The target is the Tox-REase-5 domain-containing protein from Gordonia bronchialis, possibly just one domain of it.

Target sequence: MIAIGAARFDGRAPDGVLVSTFSGYDPKVTSAGTFTLSWPGTGEMVQRAQTQIRATSDPIRWVFDGKRAADAAVALLRSEGITGIQVVHVPA

Starting nanobody, numbered sequentially along the chain: QVQLVESGGGLVQAGGSLRLSCAASGIIFSINAMGWYRQAPGKERELVAGIDLGDGSTYYADSVKGRFTISRDNAKNTVYLQMNSLKPEDTAVYYCAAARPGSAFVDYWGQGTQVTVSS

Structure prediction before any mutation:
Amino acid sequence: MIAIGAARFDGRAPDGVLVSTFSGYDPKVTSAGTFTLSWPGTGEMVQRAQTQIRATSDPIRWVFDGKRAADAAVALLRSEGITGIQVVHVPA
Amino acid sequence: QVQLVESGGGLVQAGGSLRLSCAASGIIFSINAMGWYRQAPGKERELVAGIDLGDGSTYYADSVKGRFTISRDNAKNTVYLQMNSLKPEDTAVYYCAAARPGSAFVDYWGQGTQVTVSS
Repeated sequence: MIAIGAARFDGRAPDGVLVSTFSGYDPKVTSAGTFTLSWPGTGEMVQRAQTQIRATSDPIRWVFDGKRAADAAVALLRSEGITGIQVVHVPA
Repeated sequence: QVQLVESGGGLVQAGGSLRLSCAASGIIFSINAMGWYRQAPGKERELVAGIDLGDGSTYYADSVKGRFTISRDNAKNTVYLQMNSLKPEDTAVYYCAAARPGSAFVDYWGQGTQVTVSS
């Protein structure tokens, strides 16, 4: 656990990138490939992203164990105009 | 697979220097970052210094900035940690780590080398 101001991260990768992990998010992705605004987790991810990018200029990586969730998270961050977070899928 | 072999640890007096080495072997073209982590008794393992093997950019923890330098020998796939002005709080097991492109965190760990700084 790494804290930078209000932001929380699970660790730093060897290149210094700050990492947050997201497990089991695929079931929350709709058939349209999105996280809906009616699911509270959607707003929580947006708020987490905003908090993280405000707290540091260091590179940030979000890691999903599900491909559907990773793709939906990319779309979500893009739709919110949030840049500076690399989203990757790494199977568990 | 990639194997990481550390060397250079030992006992040193405060204010002294040590140079750690980490030699990578195996399928080494599959890794794009290397770094040094340390773990003191009762503490979480923390990244101390890291290097991007592509562009050479580096990261340092605030506690070691100005004292530690990470470097790479391109010819030997070896990274080094030059540790100067050592303090008792630098006492820890130091682990070499490596990651593949798109990795979540760390893909390969070394065995660790003990660094002990006496006051």

Every structure and binding effect here is a computational prediction, not an experimental measurement.

## Positions 35 and 104

What happens when the binder takes G to Y at position 35 in CDR1 and A to M at position 104 in CDR3? G35 grazes the target's P14, while A104 rests against its V63 and V90.

The modelled interface deteriorates sharply, and no reliable pose emerges. Either larger side chain could be crowding the interface. The starting sequence remains the working design.

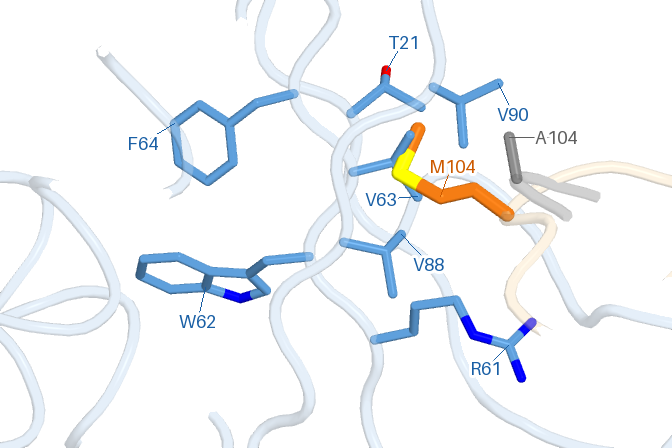
A to M at position 104, overlaid on the earlier pose near R61, V63 and V90, with the old side chain gray, the new one orange and target residues blue. Dashes in these pictures mark polar contacts in a single prediction; only those that persist from model to model count as bonds in the text.

## Position 102

How does G to I at position 102 fare? This CDR3 glycine only brushes the target's V88 and V90.

Computed binding goes up, and the mutation joins the working design. I102 lightly touches the target's H89 and V90, while the binder's S103 loses a backbone hydrogen bond to R61. These contacts hardly explain the gain, though isoleucine may restrict a flexible loop.

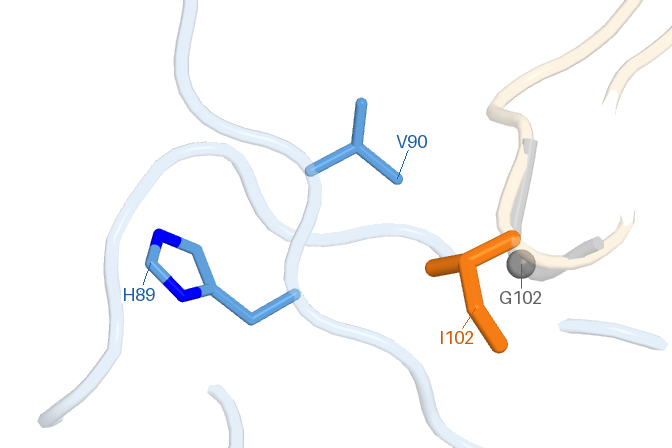
G to I at position 102, beside target H89 and V90.

## Positions 103 and 105

What about S to P at position 103 with F to A at position 105? In CDR3, S103 skims the target's R61, V63 and V90, and F105 lies against its G11, R12 and A13.

The modelled interface deteriorates. P103 meets the target's D15 and makes a backbone hydrogen bond to R61, but A105 merely grazes P14. Losing the ring's packing may outweigh the new contacts.

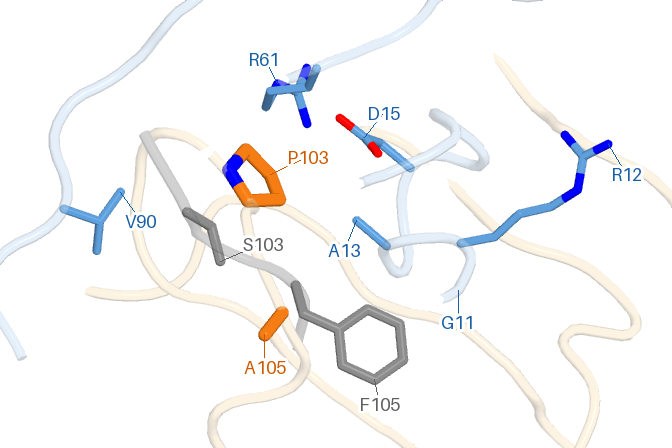
S to P at position 103 and F to A at position 105, near target R12, D15 and R61.

## Positions 59 and 105

Does Y to V at position 59 work with F to Y at position 105? Y59, in CDR2, hydrogen-bonds to the target's R12 and presses against R12 and G16. F105 covers G11 through A13.

Computed binding goes down. V59 keeps only G16, and Y105 only G11. Both positions let go of R12, a plausible reason for the drop.

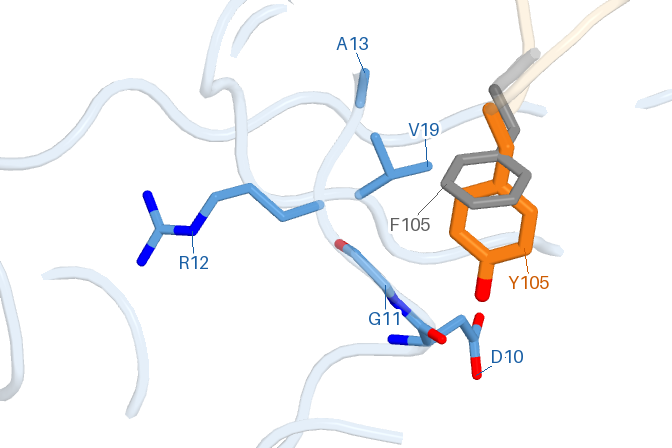
F to Y at position 105, with target D10 through A13 and V19.

## Positions 50 and 105

Next, what do G to L at position 50 and F to L at position 105 do? G50, in CDR2, lies at the edge of the target's P14, and F105 sits on G11 through A13.

Computed binding falls steeply, leaving no dependable pose. Leucine may not fit where glycine sat, but this variant cannot separate the mutations.

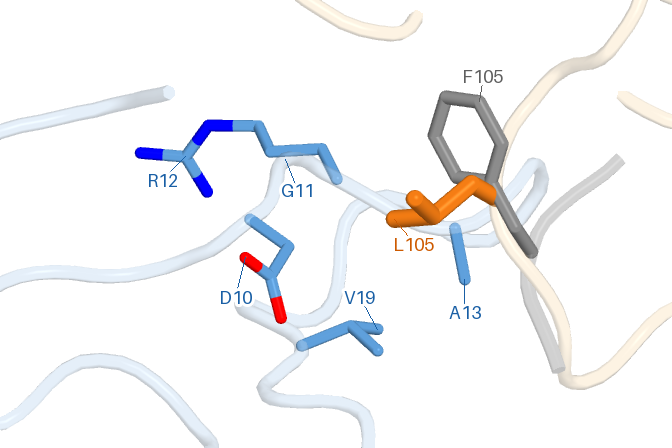
F to L at position 105, near target G11, R12 and V19.

## Positions 59 and 104

How does the binder respond to Y to R at position 59 plus A to S at position 104? Y59 holds the target's R12 and G16, and A104 touches V90.

The modelled interface deteriorates so much that the binder has no convincing placement. An arginine could repel the target's R12, and a polar serine may suit V90 poorly.

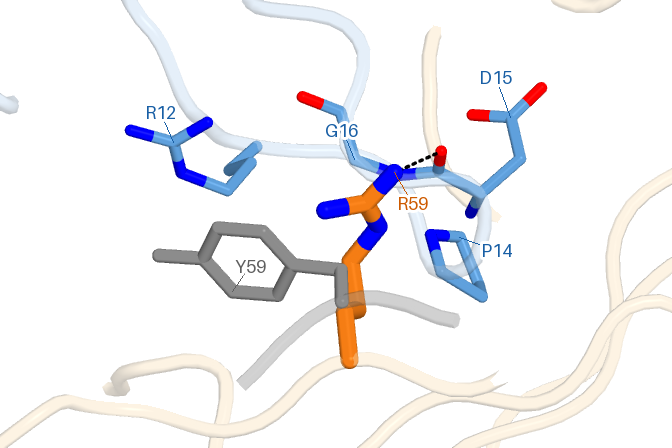
Y to R at position 59, near target R12, D15 and G16.

## Position 59

What does Y to V at position 59 do alone? The tyrosine again starts out against the target's G16 and hydrogen-bonded to its R12.

Down goes computed binding, by a wide margin. V59 touches only G16, suggesting that valine is too short to replace the ring. The contacts don't explain why the drop was smaller alongside Y105.

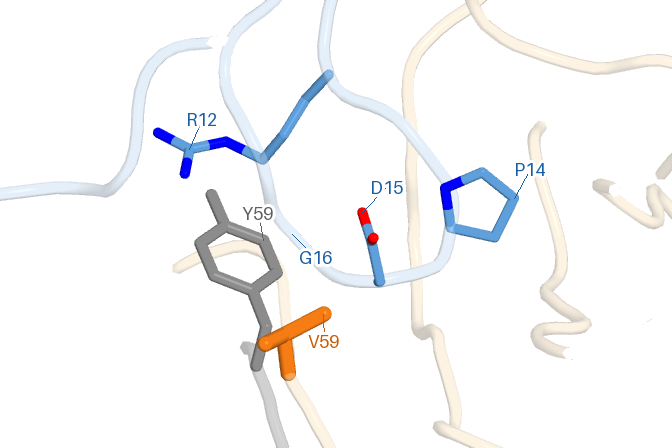
Y to V at position 59, with target R12 and G16.

## Position 35

Is G to I at position 35 a useful change? The glycine makes only glancing contact with the target's P14.

The modelled interface deteriorates badly, with no credible pose. Both bulky residues tried here end this way, so space near P14 is probably tight.

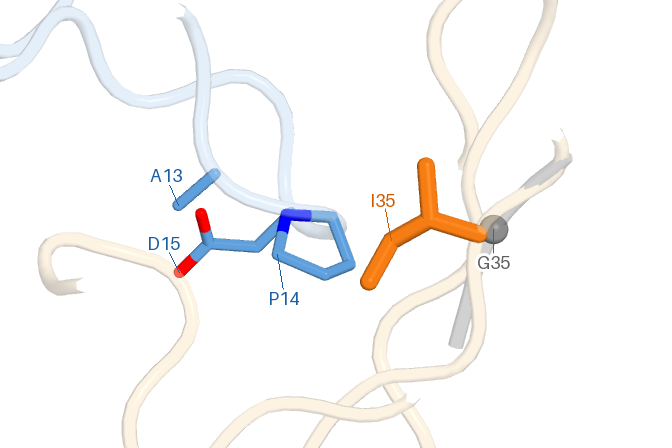
G to I at position 35, overlaid on the earlier pose near target A13, P14 and D15.

## Positions 52 and 105

What comes of D to S at position 52 with F to L at position 105? D52, in CDR2, has no lasting target contact, while F105 covers the target's G11 through A13.

The modelled interface improves, and both mutations enter the working design. S52 stays clear of the target. L105 keeps the old contacts and adds V19, a natural hydrophobic partner. That may explain the gain, although removing a charge at 52 could contribute. It also casts suspicion on L50 in the earlier leucine pair.

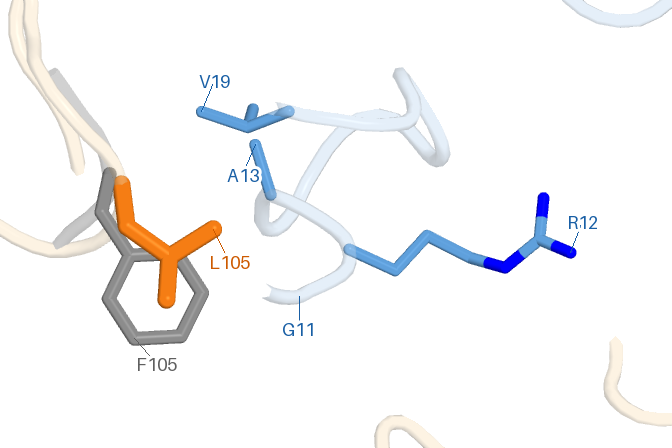
F to L at position 105, beside target G11, R12, A13 and V19.

## Positions 97 and 101

What follows from A to G at position 97 and P to S at position 101? Both are in CDR3, where A97 brushes the target's P14 and P101 makes no consistent contact.

Computed binding goes up substantially, and this becomes the working design. The pose shifts: G97 is out of contact, S101 meets the target's V90, and the binder's Y59, R100 and I102 gain D15, A92 and P14 respectively. The binder gives up A33's contact with D15, Y37's with P14, and E44's hydrogen bond to M1. Dropping proline and adding glycine may free the loop to settle differently, though neither mutation is tested alone.

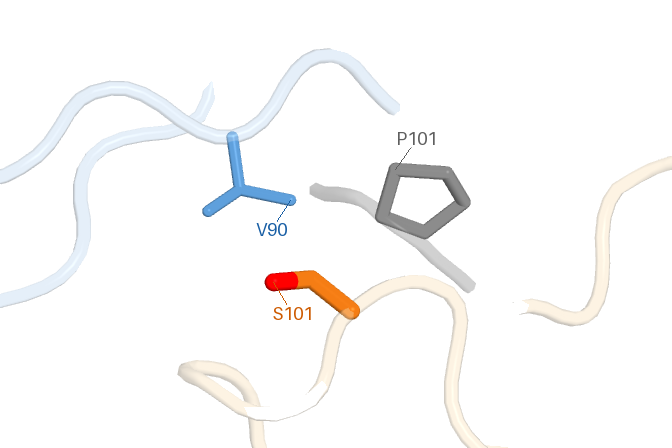
P to S at position 101 near target V90, with the old binder overlaid on the new pose.

## Position 105

How does L to Y at position 105 compare? The leucine now nestles against the target's D10, G11, R12 and V19.

The modelled interface deteriorates markedly. Y105 keeps G11 and R12 and gains A13, but loses D10 and V19, while the binder's A104 leaves V90. In this pose, the longer, more polar ring seems to fit less well.

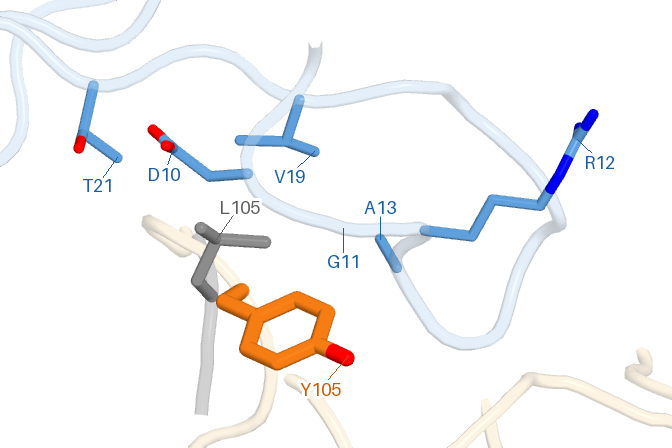
L to Y at position 105, with target D10, G11, R12 and V19.

## Position 59 again

What is the effect of Y to F at position 59? The tyrosine currently rests on the target's D15 and G16.

Computed binding holds about level, and the working design keeps Y59. F59 makes the same contacts, so the ring appears to matter more than the hydroxyl in this pose.

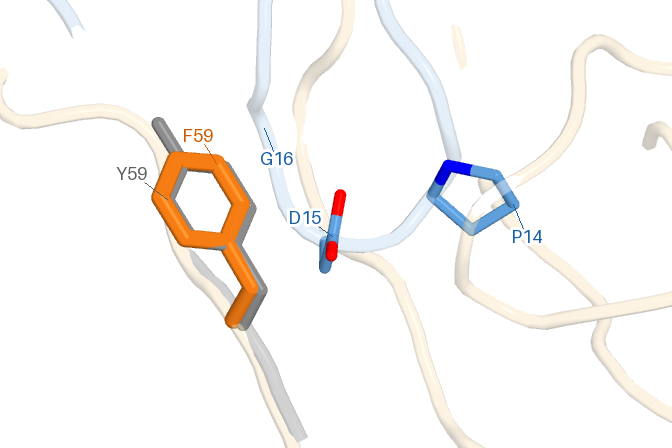
Y to F at position 59, near target P14, D15 and G16.

## Position 100

What if CDR3 takes R to L at position 100? R100 hydrogen-bonds to the backbone of the target's P91 and leans on A92.

Computed binding goes down heavily. L100 finds no stable partner, and the binder's Y59, S101 and I102 lose D15, V90 and P14, despite some new contacts elsewhere. Arginine's long, hydrogen-bonding side chain probably anchors the loop in a way leucine cannot.

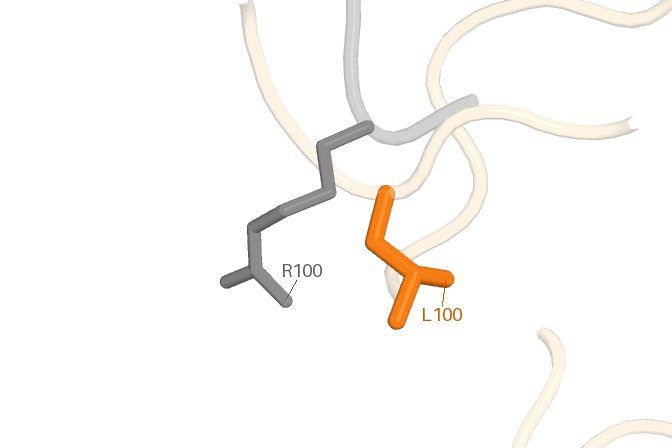
R to L at position 100, with the old binder overlaid on the new pose and no target residue near enough to draw.

## Positions 33 and 34

How do A to Y at position 33 and M to Y at position 34 behave together? In CDR1, A33 sits against the target's P14, and M34 just skims it.

The modelled interface deteriorates severely. Y33 still meets P14, while Y34 is out of contact. The binder's R100 gains a hydrogen bond to V90's backbone, but Y37 loses its bond to R12's, L47 leaves P14 and Y59 leaves D15. The added bulk may pry this face away.

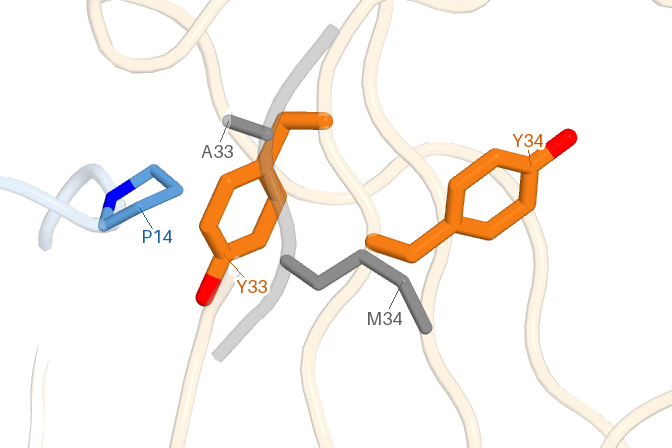
A to Y at position 33 and M to Y at position 34, beside target P14.

## Positions 99 and 101

Where do A to L at position 99 and S to G at position 101 lead? These CDR3 residues touch the target's P14 and V90 respectively.

A large fall in computed binding follows. L99 keeps P14, G101 loses V90, and the pose shifts. Some earlier contacts return, including Y59's hydrogen bond to the target's R12, but the binder's Y59, R100 and I102 lose D15, A92 and P14. Either mutation could be undoing the loop's newer arrangement.

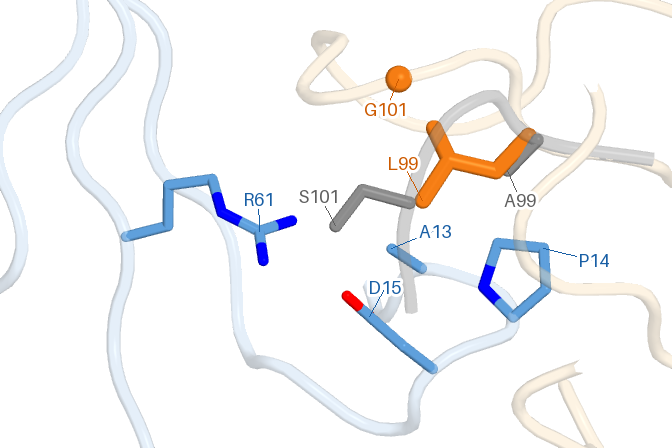
A to L at position 99 and S to G at position 101, near target P14 and R61, with the old binder overlaid on the new pose.

## Positions 99 and 105

What about A to T at position 99 with L to N at position 105? A99 touches the target's P14, and L105 its D10 through R12 and V19.

The modelled interface deteriorates drastically, and no trustworthy pose remains. Both mutations put polar groups against nonpolar partners, and either could be responsible.

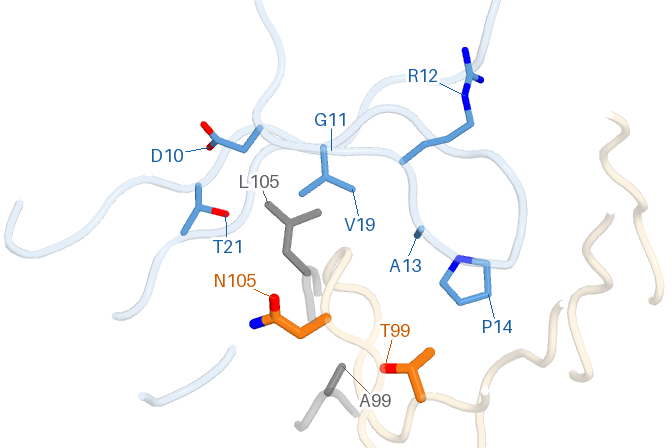
A to T at position 99 and L to N at position 105, near target R12, P14 and V19.

## What this target wants

The best design carries S52, G97, S101, I102 and L105. Its computed binding is far above the start's, and its interface is predicted with confidence.

Final sequence: QVQLVESGGGLVQAGGSLRLSCAASGIIFSINAMGWYRQAPGKERELVAGISLGDGSTYYADSVKGRFTISRDNAKNTVYLQMNSLKPEDTAVYYCGAARSISALVDYWGQGTQVTVSS

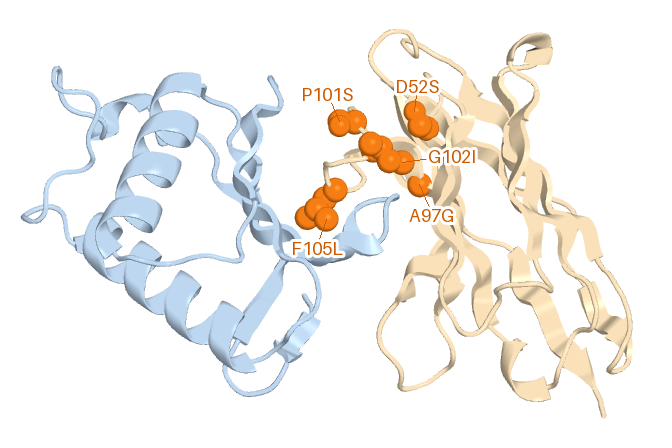
The final complex, with the target pale blue, the binder pale orange and side chains that differ from the start as orange spheres.

The predictions favor a close fit around the target's P14, supplied by the binder's A33, L47, A99 and I102. Nearby, they favor an aromatic ring at 59 against D15 and G16, with Y37 hydrogen-bonding to R12's backbone.

CDR3 carries much of the rest. Leucine at 105 reaches the target's D10 through R12 and V19, and arginine at 100 hydrogen-bonds to P91's backbone. Small S101 and A104 rest on V90, with S101 favored in combination with G97. The backbones of I102 and S103 hydrogen-bond to D15 and R61.

The predictions argue against bulk at 35, valine at 59, leucine at 100 and, in the final pose, tyrosine at 105. Larger residues at 33, 34, 50, 99 and 104, and tiny or polar ones at 105, also look risky, though that evidence comes from paired mutations.